The target is a CENP-V/GFA domain-containing protein from Pseudomonadota.

Target sequence: MSDIYQGSCLCTAVRYELQTAPKAVSHCHCSQCRKGHGALFATYGSVPRGALRILEGADYLTEYPSSESVLRAFCARCGSSLFWSRSQGEFADWISVALATLDTPFTPQKHKHIHLDSAVHGYPHT

Starting nanobody, numbered sequentially along the chain: QVQLVESGGGSVQAGGSLRLSCAASGYTYRITRIAWFRQAPGKGDERVAVIYLILRQANYADSVKGRFTISQDNAKNTVYLQMNSLKPEDTALYYCASLSAGRRPDEYDNWGQGTQVTVSS

Here is the predicted structure of the unmutated complex.
């Protein structure tokens, strides 16, 4: 039985559903993730693009081009960062979801910290 | 710059089908949405279908759900509107628009000139 995961932005105008569990869960410390989330790092999990469905509020999404091949989607109403995607390469058929926006409980079996060379110094991360 | 050119319009009897094409050219790599709008005489514009390219998801106006389908071909740069079970009230100028990344939602920044669809009873 496949699990369904639901999530939303802060103002709830954007609601989404994942038709499979997120994979490749990572805690990204790169400067774009820190600035894009206003946080010490951002936690993402990935699903095939077809497994993400926007149930409501797709028109509230703004897709910001943070680099040549990367788009970051956020709610234009409340600012919640929701999705990360790449237009080319081996990840082009996947989309990453900011896991802090899930409403359905999810505990990853594996996760890792990445880009620690860019991490803010002096804060613990486990 | 992005250019959008529509084709496939024409006249058809009620109950018939047409397929519209929206061919995009120029700097298309940052397009995040393509939508079909229509304008009937004496009425305002209506967005009848949108495809969210990043999400690979489509949405439709209630007036066309179940009859119209928006799709993108594998070569990309062309979006189709398949219109089935056409009714006289579907008579309108149909045109496509695209939204570039970084723009506010629904601030479409590229517009086609349109193709006429006429449905006779």
């Amino acid at each position: 039985m496949s699990d369904i995961y639901q999530g939303s932005c802060l103002c709830t105008a954007v609601r989404y559903e994942l038709q499979t569990a997120p994979k490749a869960v990572s805690h990204c410390h790169c400067s774009q993730c820190r600035k894009g989330h206003g946080a010490l790092f951002a936690t993402y999990g990935s699903v095939p693009r077809g497994a993400l469905r926007i149930l409501e509020g797709a028109d509230y999404l703004t897709e910001y081009p943070s680099s040549e091949s990367v788009l970051r989607a956020f709610c234009a109403r409340c600012g919640s960062s929701l999705f990360w995607s790449r237009s080319q390469g081996e990840f082009a058929d996947w989309i990453s979801v900011a896991l802090a926006t899930l409403d359905t409980p999810f505990t990853p079996q594996k996760h890792k910290h990445i880009h620690l060379d860019s991490a803010v110094h002096g804060y613990p991360h486990t | 710059q992005v250019q959008l050119v529509e084709s496939g319009g024409g006249s058809v009897q009620a109950g018939g089908s047409l397929r519209l094409s929206c061919a995009a050219s120029g700097y298309t790599y940052r397009i995040t949405r393509i939508a079909w709008f229509r304008q009937a005489p004496g009425k305002g514009d209506e967005r009848v279908a949108v495809i969210y390219l990043i999400l690979r998801q489509a949405n439709y106006a209630d007036s066309v759900k179940g009859r119209f389908t928006i799709s993108q071909d594998n070569a990309k740069n062309t979006v189709y509107l398949q219109m089935n079970s056409l009714k006289p009230e579907d008579t309108a100028l149909y045109y496509c628009a695209s939204l570039s990344a970084g723009r506010r939602p629904d601030e479409y920044d590229n517009w086609g000139q349109g193709t006429q669809v006429t449905v006779s009873s």

All structures and outcomes here are model predictions, not experimental results.

Problem: What do R30F and T32I, in the binder's CDR1, do to the starting design?

Solution: Predicted binding is weaker. F30 keeps target P65 and adds E68 and L71, while I32 still touches target E63. Binder R33, however, loses its salt bridge to E63, which may outweigh the added packing.

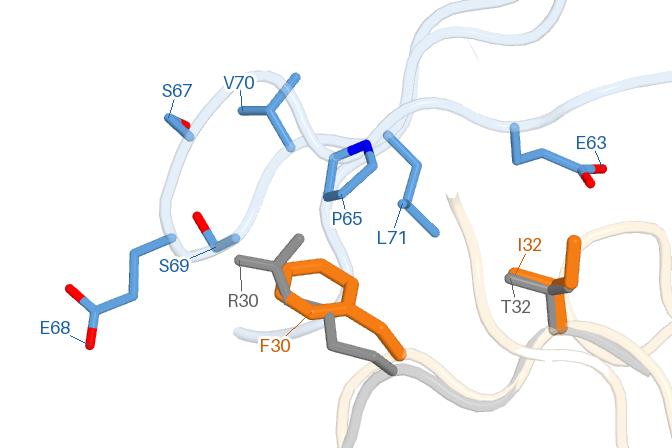
R30F and T32I near target E63, P65 and L71, with old side chains gray, new ones orange and target residues blue. In every panel, a dashed line is a polar contact in that particular model; the text counts only contacts that most of the models share.

Problem: How does the starting design fare with I34V in CDR1 and I54M in CDR2?

Solution: It is a better predicted binder and becomes the parent for further changes. M54 retains the backbone hydrogen bond to target R49 and packing against E63 and L71, and also reaches A73, F83 and I95. Flexible methionine probably fits this hydrophobic patch better. Binder position 34 makes no steady contact, though its contribution is not isolated.

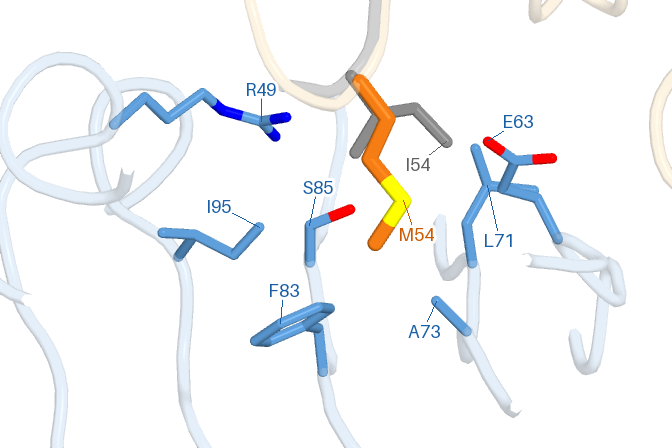
I54M with target L71, A73, F83 and I95.

Problem: What follows from T32N and Y52F in this parent?

Solution: The design is inferior by the score. N32 still touches target E63, and F52 still lies against target A58 and D59. Phenylalanine lacks the hydroxyl that hydrogen-bonds to D59, a plausible cost.

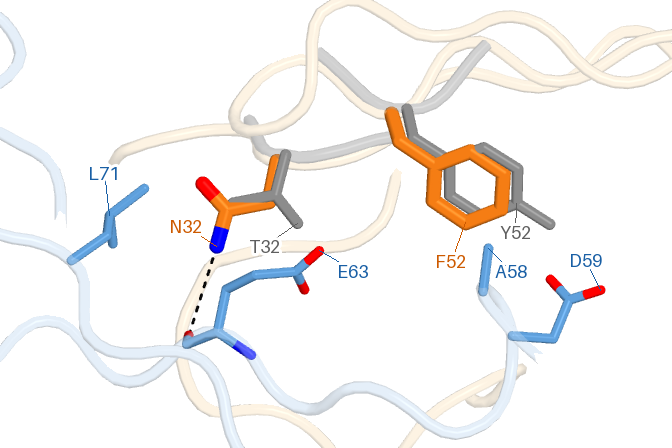
Y52F and T32N with target A58, D59 and E63.

Problem: How do G102R and R104D in CDR3 affect the parent?

Solution: Predicted binding is much weaker. R102 touches target P65 but gives up glycine's backbone-to-backbone hydrogen bond with target E63. D104 loses a marginal contact with target T62, and binder P105 leaves target D59 and Y60, suggesting a displaced loop.

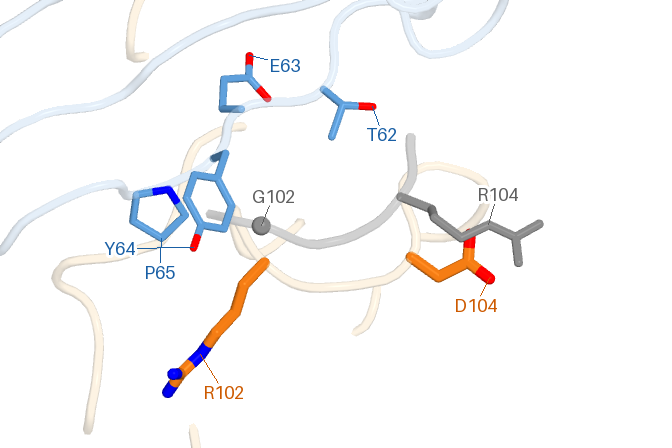
G102R and R104D with target T62, E63 and P65.

Problem: What if G102R comes with A101V instead?

Solution: This is a far poorer predicted binder. In the parent, A101 rests on target P65 beside the backbone bond of G102. The variant cannot be placed reliably on the target, so there are no new contacts to interpret.

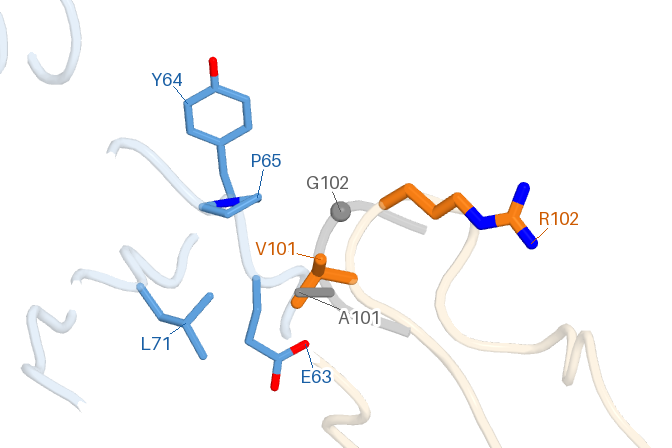
G102R and A101V with target E63 and P65.

Problem: What is the effect of R33I, Y52F and G102Y, one in each CDR?

Solution: The combination is computed to be highly unfavorable, and its binding geometry is uncertain. The parent's R33 forms salt bridges with target D59 and E63, which isoleucine cannot do. The Y52 hydroxyl and the glycine also disappear, so no single change can be blamed.

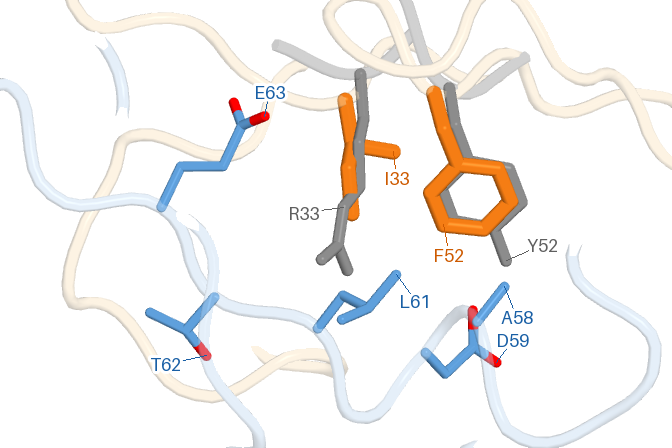
R33I and Y52F with target D59, L61 and E63.

Problem: How does the parent respond to T32V in CDR1 and D106N in CDR3?

Solution: It is predicted to bind more tightly, and both changes carry forward. V32 keeps target E63 and adds hydrophobic L71. Neutral N106 packs against target D59, where aspartate puts two negative charges close together. Better packing, relief of repulsion or both could be responsible.

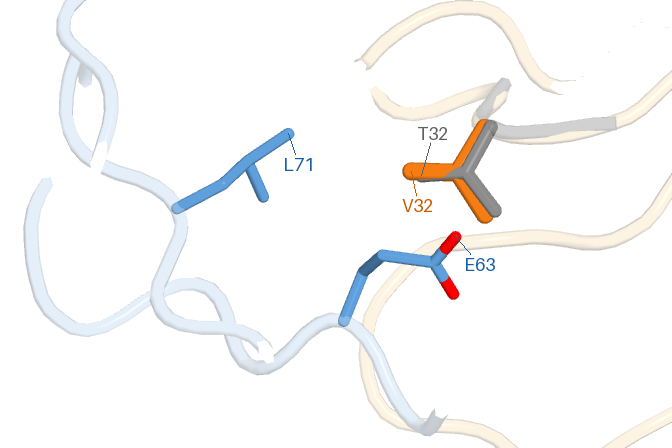
T32V with target E63 and L71.

Problem: What happens with R56M and Q57Y in CDR2?

Solution: The design is far inferior by the score. M56 removes a like-charge pairing with target R49, but also the salt bridge to D93. Y57 touches target I54 and A58 without glutamine's hydrogen bond to the I54 backbone. Packing apparently cannot replace these polar links.

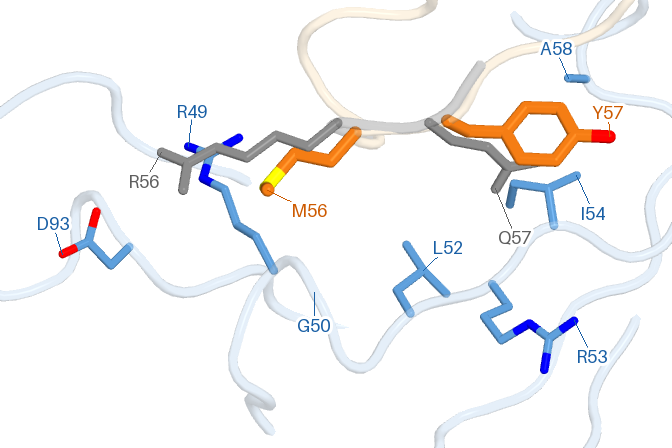
R56M and Q57Y with target R49, I54 and D93.

Problem: How do the CDR2 changes L53A and N59R compare with the parent?

Solution: They are computed to be unfavorable. A53 loses a glancing contact with target R49. R59 hydrogen-bonds to the backbone of target I54, while binder Q57 leaves that residue for the backbone of target L52. The new bond thus seems to displace an existing one.

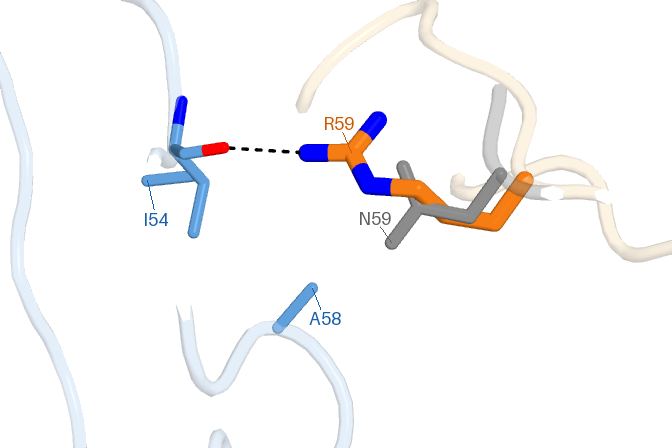
N59R with target I54 and A58.

Problem: What results from combining V32Q, R56Y and A101V in the binder?

Solution: Predicted binding is far weaker. Q32 loses target L71 and Y56 cannot form the salt bridge to target D93. Although V101 gains L71, binder M54 loses it, and binder R33 loses its bridge to target E63. The missing charge pairs may matter most.

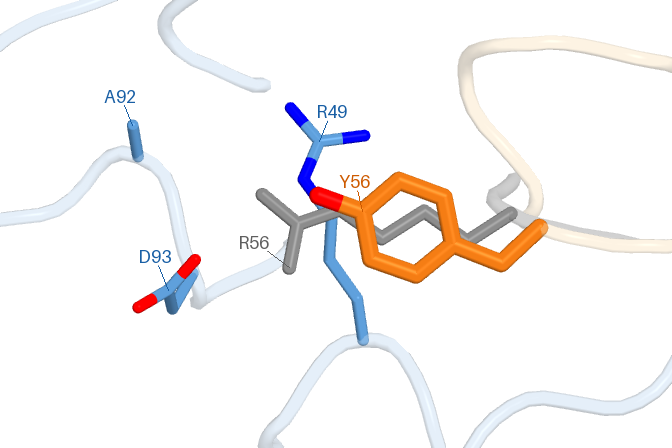
R56Y with target R49, A92 and D93.

Problem: Where do V32N and Q57L leave the binder?

Solution: It is predicted to bind much more weakly, with no trustworthy arrangement of the complex. Asparagine may suit target L71 less than valine does, and leucine's side chain cannot hydrogen-bond to the backbone of target I54, but both ideas rest on the parent's contacts.

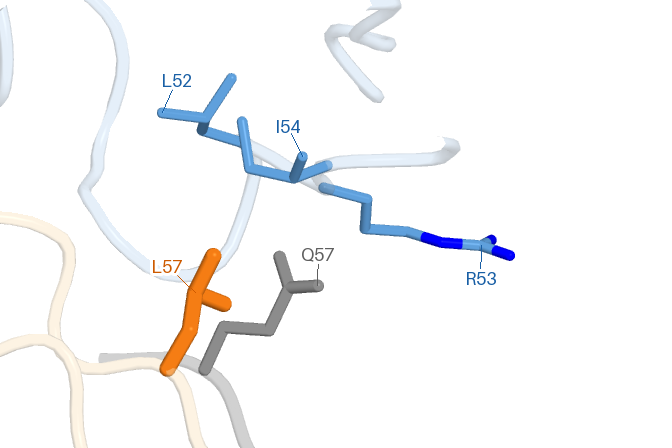
Q57L with target L52, R53 and I54.

Problem: What do A101V and P105Q in CDR3 do?

Solution: They give a much poorer predicted binder. V101 stays on target P65, but Q105 trades proline's packing against target Y60 and A76 for D59. Binder V32 also loses target L71. Proline's rigid ring may help seat the loop.

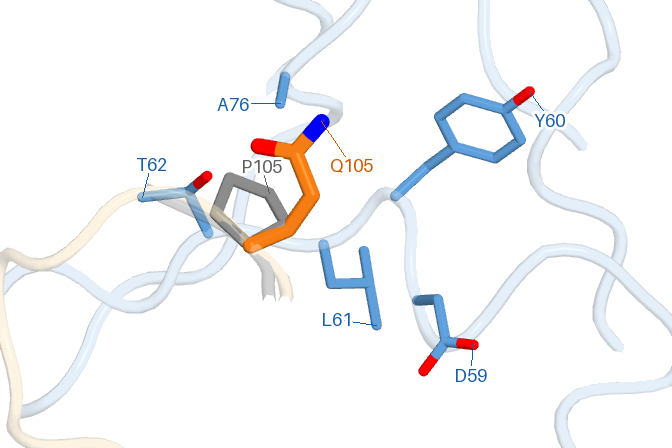
P105Q with target D59, Y60 and A76.

Problem: How does a design with L55I in CDR2 and G102V in CDR3 fare?

Solution: By the score, it is far inferior. I55 adds target L52 and L61, but V102 touches target P65 without the backbone bond to E63. A branch so near the main chain may prevent the conformation that glycine adopts.

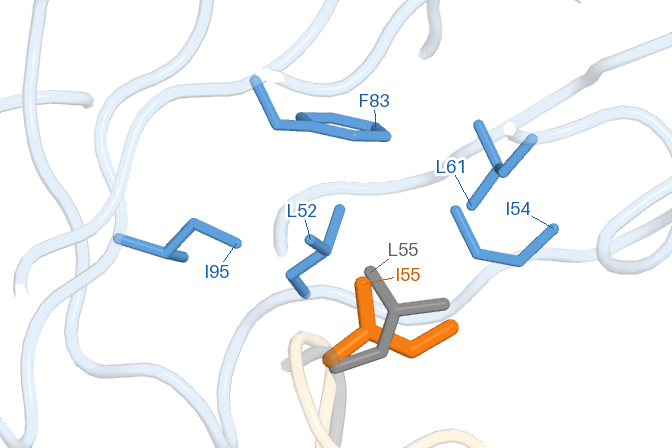
L55I with target L52, I54 and L61.

Problem: What about R30Y in CDR1 with G102L in CDR3?

Solution: The design is predicted to bind more weakly. Y30 stays on target P65, and L102 preserves the backbone bond to target E63 while adding Y64 and P65. Binder M54 loses E63, but the contacts do not clearly explain the decline.

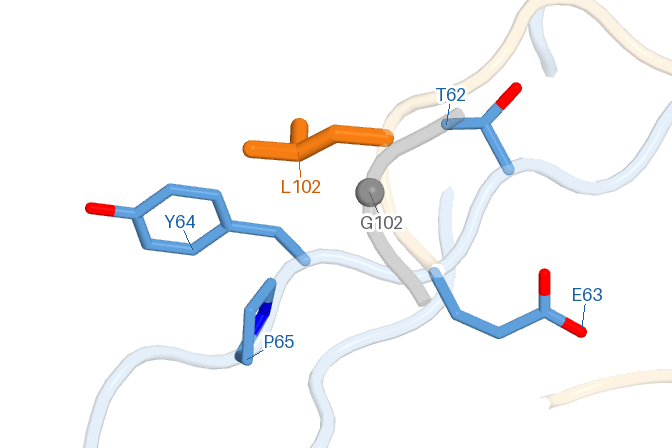
G102L with target E63, Y64 and P65.

Problem: What comes of G102I and R104Q in the parent?

Solution: The pair is computed to be strongly unfavorable. I102, branched like valine, loses the backbone bond to target E63 and only grazes P65. Q104 gives up just a faint contact with target T62, so position 102 is the likelier cause.

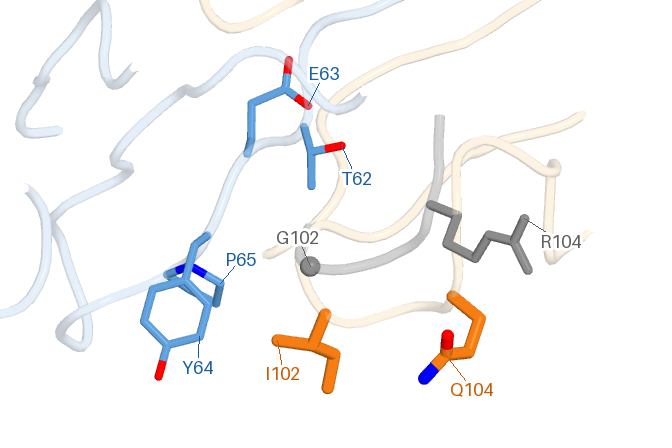
G102I and R104Q with target T62, E63 and P65.

Problem: How do L53F and L55Y in CDR2, with E107D in CDR3, affect the parent?

Solution: Predicted binding is stronger, and all three are kept. Where L55 packs only against target I54, Y55 also reaches L61, E63, A73, F83 and I95, and hydrogen-bonds to E63. An aromatic ring with a polar tip seems well suited here. F53 only brushes target R49 and D107 has no steady contact, though neither is tested separately.

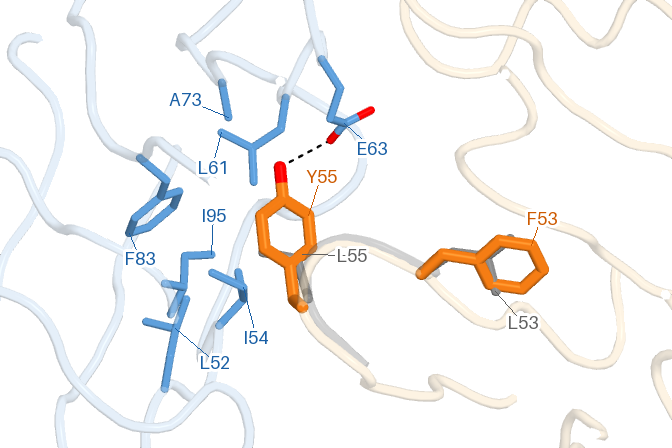
L55Y and L53F with target I54, L61, E63, F83 and I95.

The best design carries I34V, I54M, T32V, D106N, L53F, L55Y and E107D. It is a far better predicted binder than the start, with a confidently modelled interface.

Final sequence: QVQLVESGGGSVQAGGSLRLSCAASGYTYRIVRVAWFRQAPGKGDERVAVIYFMYRQANYADSVKGRFTISQDNAKNTVYLQMNSLKPEDTALYYCASLSAGRRPNDYDNWGQGTQVTVSS

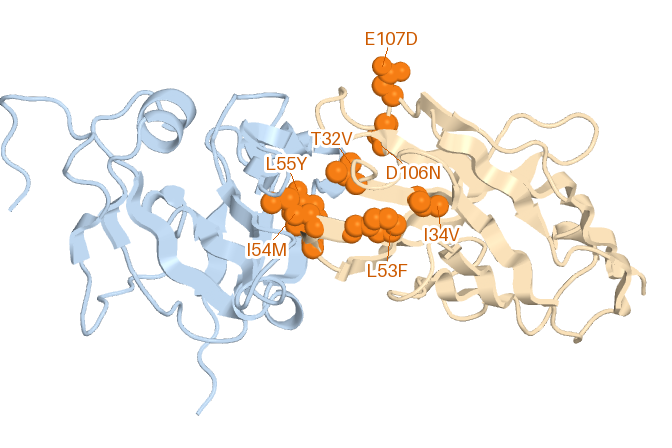
The final complex, with the target pale blue, the binder pale orange and side chains that differ from the start as orange spheres.

Against this target, the predictions favor covering the hydrophobic patch around L71, A73, F83 and I95 with a flexible methionine at binder position 54 and a tyrosine at 55, with a small nonpolar V32 at its edge. They also favor keeping the polar links: binder R33 to target D59 and E63, binder R47 and Y52 to D59, binder R56 to target D93, and binder Q57 to the backbone of target I54.

In CDR3, they favor a small A101, glycine at 102 for backbone pairing with target E63, proline at 105 against target Y60 and A76, and a neutral residue at 106 beside target D59. Every design with a side chain at 102 or valine at 101 is a poorer predicted binder, although other changes always accompany these. The predictions argue against crowding this loop, and against trading salt bridges or hydrogen bonds for extra packing.